The target is a bacterial methylase.

Target sequence: MQRPSRPPRKPSSHRPDGPRRRPERKGWDNLAEWYDGWVGKQGSKHHQRMALPQAMTLLDLQPGESVLDIGCGQGVLAPLVKGAGARYTGVDVSPALLELARKRHGQHGRFFEADACRLELSKDLKPASFDAAVFLLSIQDINPLDSALRGAAWALKPGGRLVMVMTHPAFRIPRQSGWGYDENRKLTFRRIDRYLTPLSVPLKPYPGQSGVSISFHRPIGAYINGLAAYGLLIDAFNEIPSYKTEDDEADNPAEKEIPLFLGLRARKPRAAAGGESRDG

Starting minibinder sequence: MDFSMELTLVDIEGEEIYPARVRSSDGSKSYWLLIEKRRDARREFRRFLSENFDGDYEFREEDGRIYARQIS

Computed backbone of the complex, before any changes:
Amino acid sequence: MQRPSRPPRKPSSHRPDGPRRRPERKGWDNLAEWYDGWVGKQGSKHHQRMALPQAMTLLDLQPGESVLDIGCGQGVLAPLVKGAGARYTGVDVSPALLELARKRHGQHGRFFEADACRLELSKDLKPASFDAAVFLLSIQDINPLDSALRGAAWALKPGGRLVMVMTHPAFRIPRQSGWGYDENRKLTFRRIDRYLTPLSVPLKPYPGQSGVSISFHRPIGAYINGLAAYGLLIDAFNEIPSYKTEDDEADNPAEKEIPLFLGLRARKPRAAAGGESRDG
Amino acid sequence: MDFSMELTLVDIEGEEIYPARVRSSDGSKSYWLLIEKRRDARREFRRFLSENFDGDYEFREEDGRIYARQIS
């Protein structure tokens, strides 16, 4: 089942405009809402293509490092991790997605079924065994957050790092945010209706997808404080605009200014130099 | 500050894509780009530098890497 997040993209084609007439000013709100609510197969792929280089930049992998991809889906990160000279392990709860991941990317890494909220119970994972862990567009679909962060911290070596790339909690809130137009200022703005209240939103399934996915809205403070509770200290925080530069009609200055994606990195402390529990 | 970019070819869902690692010459900065066509690599590198750093760069390619030397 497709879920629109932004319009399909062709710079020279009239594809977005072909089947629909260009909206008037009132229709501008509808067009922005149509873009946000229309998640086609191409839209989901586009989000991955925008998020992948951000995740890789934050991961900053060195040859020989090991990476845990939590909520890996079909494993699209695996070939990039392998190409960086690192070792890849992906986990997801969906046997169907893992079957596809192994078929497509089994030569790039290993894939195991595991619950992100109960990683410590997995027979396929060991504590303190990964240099890096990543939630790539997955943490907004995982609940409870505390359990997922505990599992990530458990899996990381001392000095290891956790990366999260997600839809921006402050600017993209399911059913509680969108683009609007201020006629007096002649400016597009980002509407935020409710931010502090956590929200669980059923997502529209893809055609052929069984079951209903749930997206979880949380304010940014939940992520920061959750990380801190497990000693994971943020050392990078990237707010990422989602814009197309080749589509003049969709080239909205507000889209370049208002980040709809967030990437962060948090680091697990190294073993304490003075806290060496070796009874010493 | 000078930079270099190294490309890796990968296949993602049946499409050939070029993840590219950009590094500063002093090793203090590292970034990734995702380049869809190899022939666009120098253009995308130039765009990245102009969007994120001041100055002008001259480019050369050697041994599969693209080097950017700051000239202003």
């Amino acid at each position: 089942m497709q879920r629109p997040s932004r319009p399909p993209r062709k710079p020279s084609s009239h594809r977005p405009d072909g089947p629909r007439r260009r909206p008037e000013r009132k229709g501008w709100d509808n067009l922005a809402e149509w873009y946000d609510g229309w998640v086609g197969k191409q839209g989901s792929k586009h989000h991955q293509r925008m998020a992948l280089p951000q995740a890789m930049t934050l991961l900053d992998l060195q040859p020989g490092e090991s990476v845990l991809d939590i909520g890996c889906g079909q494993g699209v990160l695996a070939p990039l991790v392998k190409g960086a000279g690192a070792r890849y392990t992906g986990v997801d709860v969906s046997p169907a997605l893992l079957e596809l991941a192994r078929k497509r990317h089994g030569q790039h890494g290993r894939f195991f079924e595991a619950d992100a909220c109960r990683l410590e119970l997995s027979k396929d994972l060991k504590p303190a065994s990964f240099d890096a862990a990543v939630f790539l567009l997955s943490i907004q679909d995982i609940n409870p957050l505390d359990s997922a962060l505990r599992g990530a911290a458990w899996a990381l070596k001392p000095g290891g790092r956790l990366v999260m790339v997600m839809t921006h909690p402050a600017f993209r809130i399911p059913r509680q945010s969108g683009w609007g137009y201020d006629e007096n200022r002649k400016l597009t703005f980002r509407r935020i209706d409710r931010y502090l209240t956590p929200l669980s939103v059923p997502l529209k399934p893809y055609p052929g997808q069984s079951g209903v996915s749930i997206s979880f809205h949380r304010p940014i403070g939940a992520y920061i404080n959750g990380l801190a509770a497990y000693g994971l200290l943020i050392d990078a925080f990237n707010e990422i605009p989602s814009y197309k530069t080749e589509d003049d009609e969709a080239d909205n200055p507000a889209e370049k200014e208002i980040p709809l994606f967030l990437g962060l990195r948090a680091r697990k402390p190294r073993a304490a130099a003075g806290g060496e529990s070796r009874d010493g | 500050m000078d930079f270099s970019m190294e490309l890796t070819l990968v296949d993602i869902e049946g499409e050939e894509i070029y993840p590219a690692r950009v590094r500063s010459s002093d090793g203090s900065k590292s970034y990734w780009l995702l380049i869809e066509k190899r022939r666009d690599a120098r253009r995308e590198f130039r765009r990245f530098l102009s969007e994120n750093f001041d100055g002008d760069y001259e480019f050369r390619e050697e041994d599969g890497r693209i080097y950017a030397r700051q000239i202003s």

Nothing here was measured: the structures and the effects on binding are all computed predictions.

## Trial 1: positions 13 and 21

The binder's loop residue Glu13 rests against the target's Val76, while Arg21, in strand 2, forms a salt bridge with the target's Asp60 and a hydrogen bond to the Leu61 backbone. Are p.Glu13Arg and p.Arg21Ile expected to increase affinity?

No; a large decrease is expected, and the starting design remains the baseline. The variant cannot be placed reliably on the target. Isoleucine cannot replace arginine's polar bonds, and Arg13 reverses a charge, so either could be responsible.

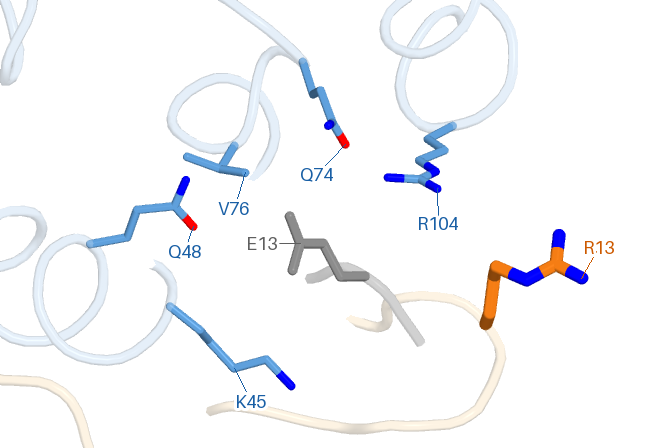
The binder's p.Glu13Arg, overlaid on the earlier pose near the target's Gln74, Val76 and Arg104, with the old side chain gray, the new one orange and target residues blue. These views use one predicted model apiece and draw its polar contacts as dashes; some don't hold up in repeat predictions, and the text doesn't count them.

## Trial 2: positions 8 and 21

Thr8, in the binder's first strand, has no stable contact, while Arg21 holds the target's Asp60 and Leu61. Is this binder improved by p.Thr8Gln and p.Arg21Pro?

It appears not; predicted binding worsens greatly, and both are dropped. No dependable binding position emerges. Proline removes the charge facing Asp60 and may distort the strand, although Gln8 could also contribute.

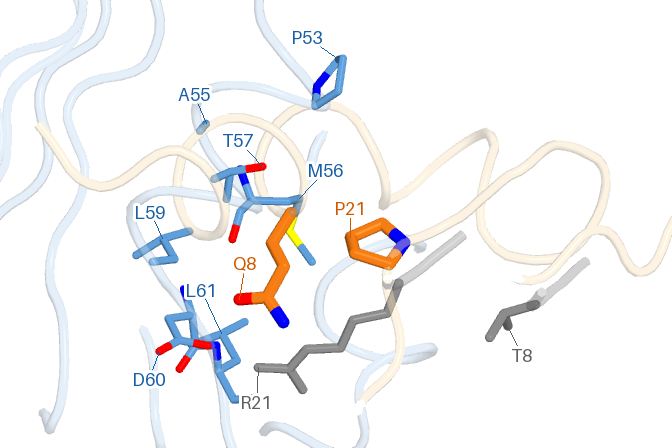
p.Arg21Pro and p.Thr8Gln, overlaid on the earlier pose, with the target's Thr57, Asp60 and Leu61.

## Trial 3: positions 32 and 51

The binder's Trp32, in strand 3, lies against the target's Met56 and Ala84 and makes a backbone hydrogen bond to Thr57. Glu51, in the binder's helix, has no lasting contact. Would the binder bind better or worse after p.Trp32Tyr and p.Glu51Lys?

Better, by prediction, and both enter the baseline. Tyr32 keeps the Met56 and Thr57 contacts and trades Ala84 for Pro53, while Lys51 meets the target's Glu246. The smaller ring may fit more comfortably, and lysine may suit an acidic neighbor, but this trial cannot separate them.

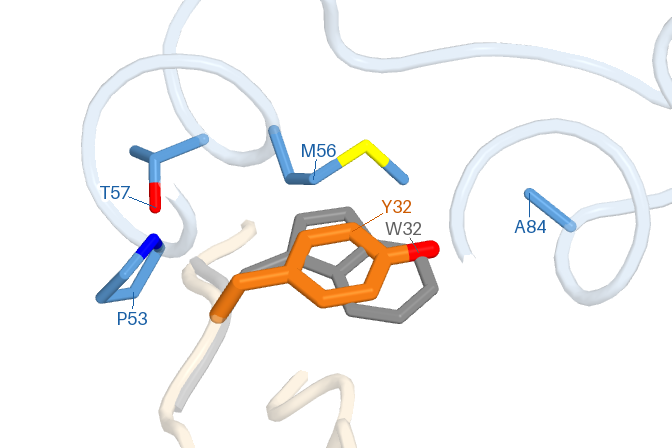
p.Trp32Tyr with the target's Pro53, Met56, Thr57 and Ala84.

## Trial 4: position 36

The binder's loop residue Glu36 forms a salt bridge with the target's Arg49. What does p.Glu36Asp do to binding?

It weakens predicted binding and is not kept. Asp36 finds no steady partner, probably because it is one carbon shorter. The binder's Ile12, Tyr32 and Leu34 also lose contact with Val76, Pro53 and Arg49, respectively, so the cost may extend beyond the bridge.

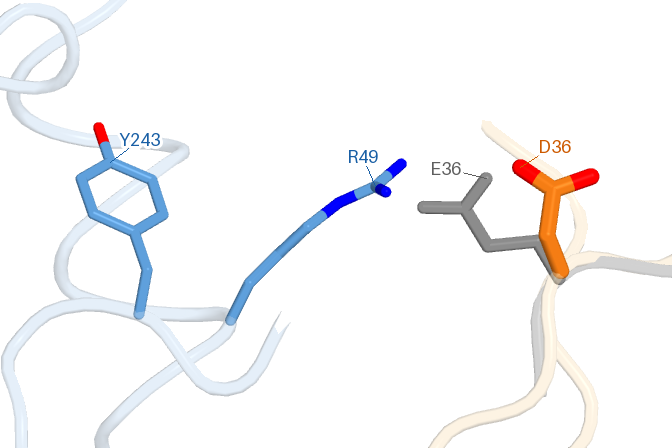
p.Glu36Asp with the target's Arg49 and Tyr243.

## Trial 5: positions 12 and 33

The binder's Ile12, in strand 1, sits against the target's Val76, and Leu33, in strand 3, only grazes Pro53. Are p.Ile12Tyr and p.Leu33Val expected to raise affinity?

No; essentially no change is expected, so the baseline stands. Tyr12 keeps Val76, reaches Leu52 and hydrogen-bonds to Gln48, while Val33 stays at the fringe. The binder's Leu34 loses Leu52, however, so the gains and losses may cancel.

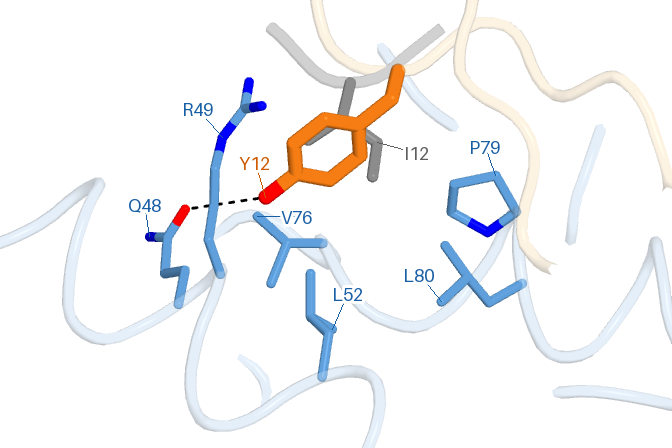
p.Ile12Tyr with the target's Gln48, Leu52 and Val76.

## Trial 6: positions 17 and 31

Ile17, in the binder's second strand, leans on the target's Arg49, and Tyr31, in the third, brushes Thr57. Do p.Ile17Asp and p.Tyr31Ala improve this binder?

It appears not; modelled binding is far worse, and neither is retained. The binder's placement becomes uncertain. Aspartate is a poor strand former and alanine removes a large ring, so either might undermine the binder's sheet.

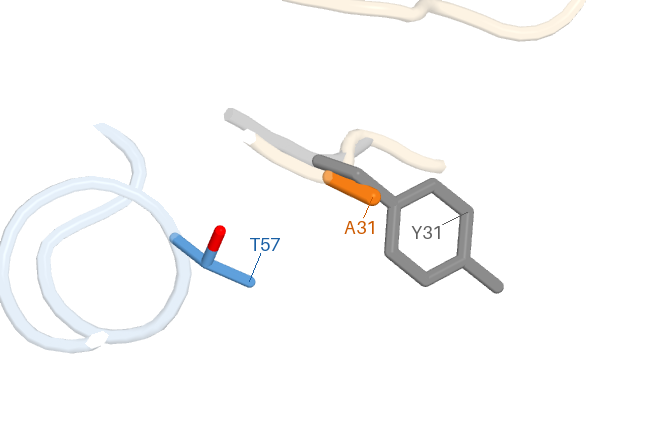
p.Tyr31Ala, overlaid on the earlier pose, with the target's Thr57.

## Trial 7: positions 13 and 44

In the current baseline, the binder's Glu13 only skims the target's Gln48, Gln74, Val76 and Arg104, and its helix residue Glu44 has no regular partner. Would binding be better or worse after p.Glu13Asp and p.Glu44Lys?

Better, according to the prediction, and both are carried forward. Asp13 forms a salt bridge with Arg104, and Lys44 forms one with the target's Asp247. The shorter acid may position its charge better, and the lysine turns a possible repulsion into attraction. Either or both could supply the gain.

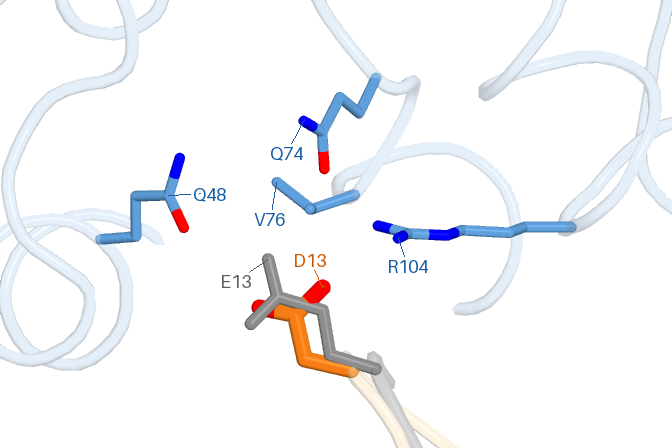
p.Glu13Asp with the target's Gln48, Gln74, Val76 and Arg104.

## Trial 8: positions 15 and 21

In the binder's second strand, Glu15 pairs with the target's Lys45 and Arg49, and Arg21 with Asp60 and the Leu61 backbone. What do p.Glu15Asp and p.Arg21Ile do to binding?

They weaken it severely in the prediction and are discarded. No trustworthy arrangement of the complex is found. Asp15 may fall short of its partners, but losing Arg21, as in trials 1 and 2, could be explanation enough.

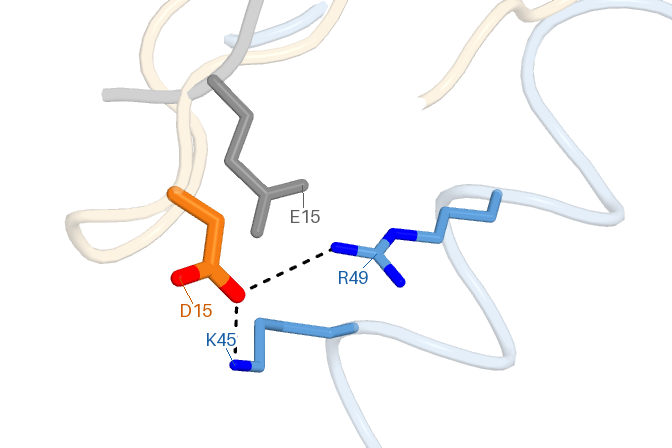
p.Glu15Asp with the target's Lys45 and Arg49.

## Trial 9: positions 31 and 33

The binder's Tyr31 and Leu33 make only glancing contact with the target's Thr57 and Pro53, respectively. Are p.Tyr31Asn and p.Leu33Trp expected to increase affinity?

No; a steep decrease is expected, and the baseline is unchanged. Both new residues remain peripheral. Between and beside them, Tyr32 gains contact with Thr57, and Leu34 trades Arg49 for Leu80. These shifts hardly explain so large a loss, which may arise within the binder's own fold.

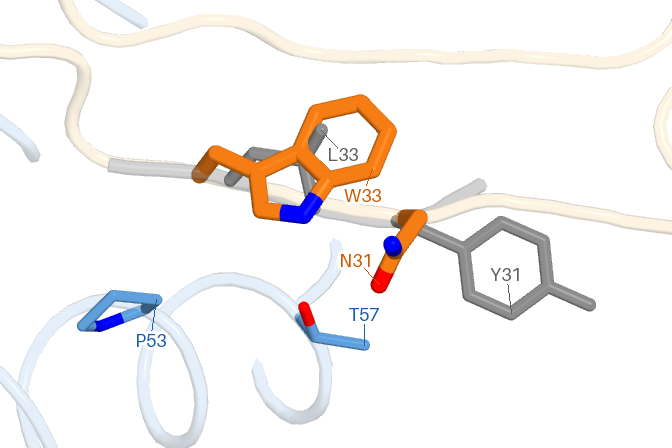
p.Tyr31Asn and p.Leu33Trp with the target's Pro53 and Thr57.

## Trial 10: position 33

The binder's Leu33 lies just within reach of the target's Pro53. Is this binder improved by p.Leu33Tyr alone?

It appears not; predicted binding worsens, so leucine stays. Tyr33 touches Pro53 just as lightly, and the contacts offer no explanation. Together with trial 9, this suggests that an aromatic ring fits poorly here.

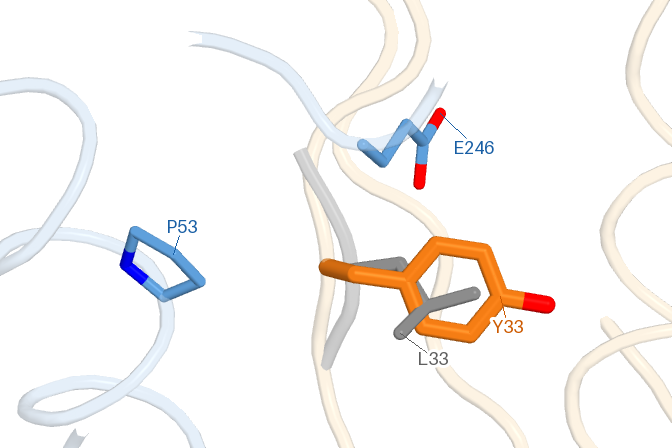
p.Leu33Tyr with the target's Pro53 and Glu246.

## Trial 11: position 12

The binder's Ile12 now nestles against the target's Val76 and Leu80. Would the binder bind better or worse after p.Ile12Val?

Worse, the prediction suggests, and isoleucine is retained. Val12 loses that packing and merely brushes Pro79 and His105. This hydrophobic patch seems to need a side chain longer than valine, which fits the tolerance of tyrosine in trial 5.

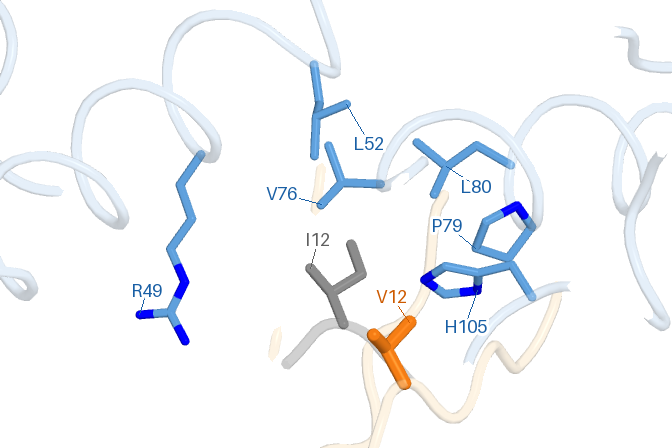
p.Ile12Val with the target's Val76, Pro79, Leu80 and His105.

## Trial 12: position 19

Pro19, in the binder's second strand, presses against the target's Leu80. What does p.Pro19Ala do to binding?

It strengthens predicted binding and joins the baseline. Ala19 has only faint contact with Leu80. Elsewhere, the binder's Asp13 gains a hydrogen bond to His105, and Glu36 loses its bridge to Arg49, which is evidently dispensable in this setting. Alanine restores the backbone NH that proline lacks, so a more regular strand may be the reason.

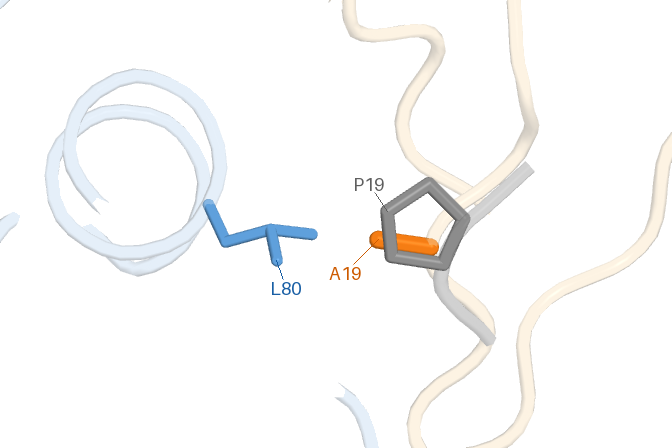
p.Pro19Ala with the target's Leu80.

## Trial 13: position 32

The binder's Tyr32 covers the target's Pro53 and Met56, with a backbone hydrogen bond to Thr57. Is p.Tyr32Trp, a return to the starting residue, expected to increase affinity?

No; a decrease is expected, and tyrosine stays. Trp32 keeps those contacts and adds Ala84, so lost contacts are not the explanation. The larger ring may be harder to accommodate. This single substitution suggests that tyrosine contributed to the gain in trial 3.

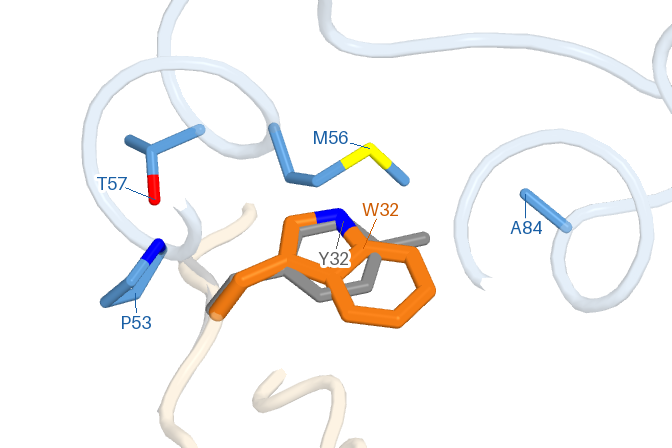
p.Tyr32Trp with the target's Pro53, Met56, Thr57 and Ala84.

## Trial 14: positions 11 and 47

The binder's Asp11, in strand 1, skims the target's Pro79, His105 and His108, and its helix residue Arg47 hydrogen-bonds to the Glu246 backbone. Is this binder improved by p.Asp11Phe and p.Arg47Glu?

It appears not; predicted binding hardly changes, and neither is adopted. Phe11 stays as peripheral as aspartate, Glu47 loses the hydrogen bond, and the binder's Leu34 gains contact with Leu80. Both positions may matter little, or their effects may offset each other.

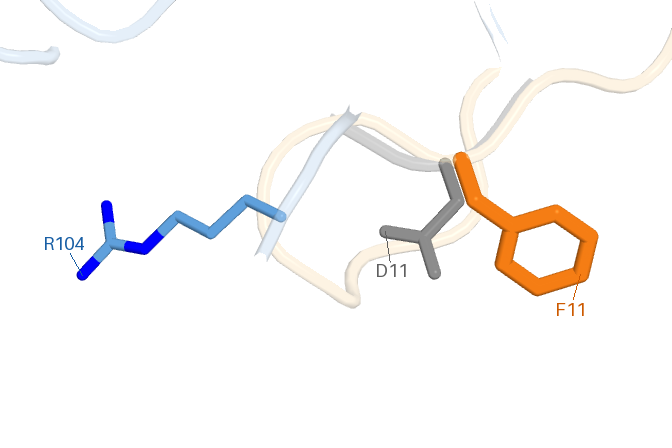
p.Asp11Phe with the target's Arg104.

## Trial 15: positions 21 and 33

The binder's Arg21 still engages the target's Asp60 and Leu61, while Leu33 grazes Pro53. Would binding be better or worse after p.Arg21Gln and p.Leu33Ala?

Far worse, as modelled, and both are set aside. Gln21 holds no steady contact, and Ala33 remains marginal. Glutamine is polar but shorter than arginine and uncharged, so the lost salt bridge is a likely cause, though trimming Leu33 may also hurt.

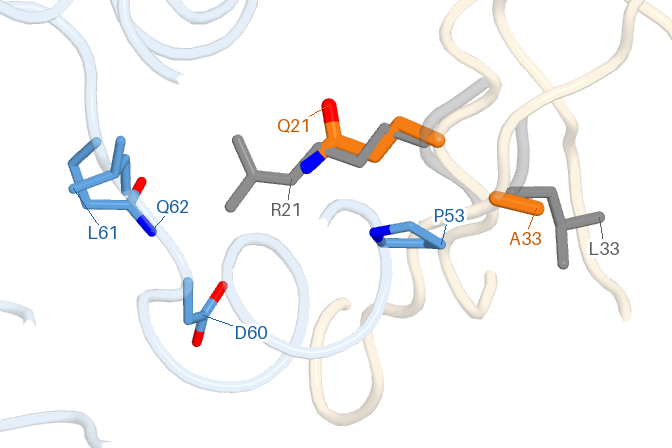
p.Arg21Gln and p.Leu33Ala with the target's Pro53, Asp60, Leu61 and Gln62.

## Trial 16: position 14

The binder's loop residue Gly14 has no consistent contact with the target. What does p.Gly14Asp do to binding?

Nothing notable; predicted binding holds steady, and glycine remains. Asp14 comes near the target's Arg104 without forming a salt bridge, and the binder's Arg47 loses its bond to Glu246. An opposite charge that is merely nearby seems to add little.

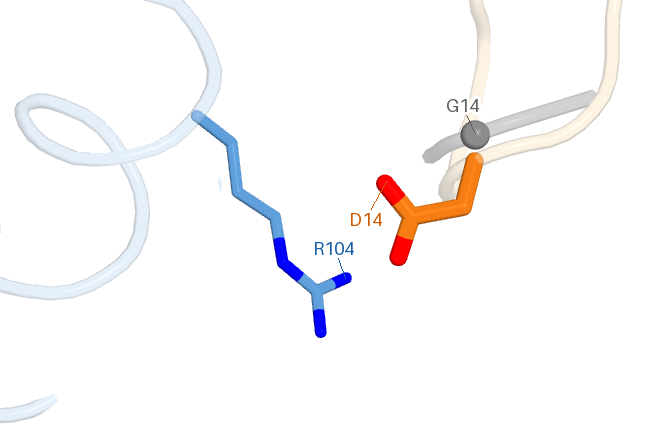
p.Gly14Asp with the target's Arg104.

## Trial 17: position 47

The binder's Arg47 donates a hydrogen bond to the backbone of the target's Glu246. Is p.Arg47Asn expected to increase affinity?

No; no real change is expected, and the baseline keeps arginine. The shorter Asn47 has no stable partner. As trials 14 and 16 also suggest, this bond probably contributes little.

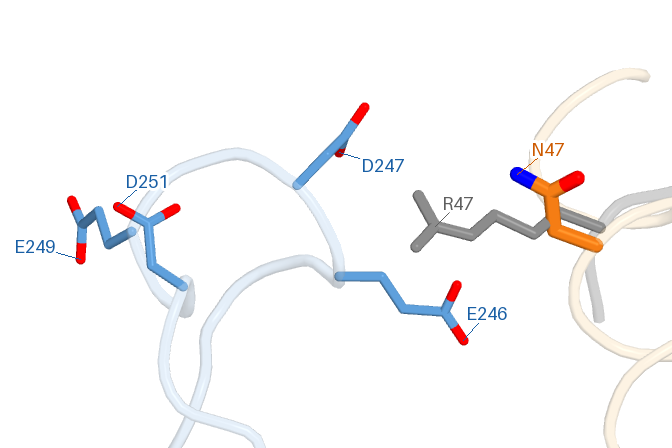
p.Arg47Asn with the target's Glu246, Asp247, Glu249 and Asp251.

## What does this target want from a binder?

The best design is the baseline reached in trial 12, carrying p.Glu13Asp, p.Pro19Ala, p.Trp32Tyr, p.Glu44Lys and p.Glu51Lys. It is predicted to bind far better than the start, with a confidently modelled interface.

Final sequence: MDFSMELTLVDIDGEEIYAARVRSSDGSKSYYLLIEKRRDARRKFRRFLSKNFDGDYEFREEDGRIYARQIS

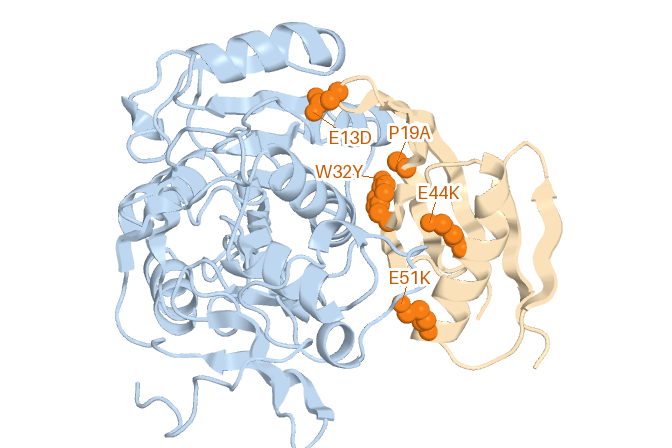
The final complex, with the target pale blue, the binder pale orange and side chains that differ from the start as orange spheres.

The predictions favor a binder sheet with a hydrophobic face. Val10 meets the target's Pro79, Ile12 covers Val76 and Leu80, and Tyr32 and Leu34 lie over Leu52, Pro53 and Met56. Position 12 seems to need at least isoleucine's reach, and position 32 prefers tyrosine to tryptophan.

Around that face, they favor complementary charges. Binder Arg21 pairs with the target's Asp60, and every variant lacking it fares far worse, although each carries a second substitution. Binder Glu15 pairs with Lys45 and Arg49, Asp13 sits by Arg104 and His105, and Lys44 pairs with Asp247. Positions 11, 14 and 47 look tolerant.

The predictions weigh against proline at binder position 19, aspartate at 36, aromatic rings at 33 and, less certainly, replacing Tyr31. Even residues that scarcely reach the target can matter, possibly by supporting the strands that do.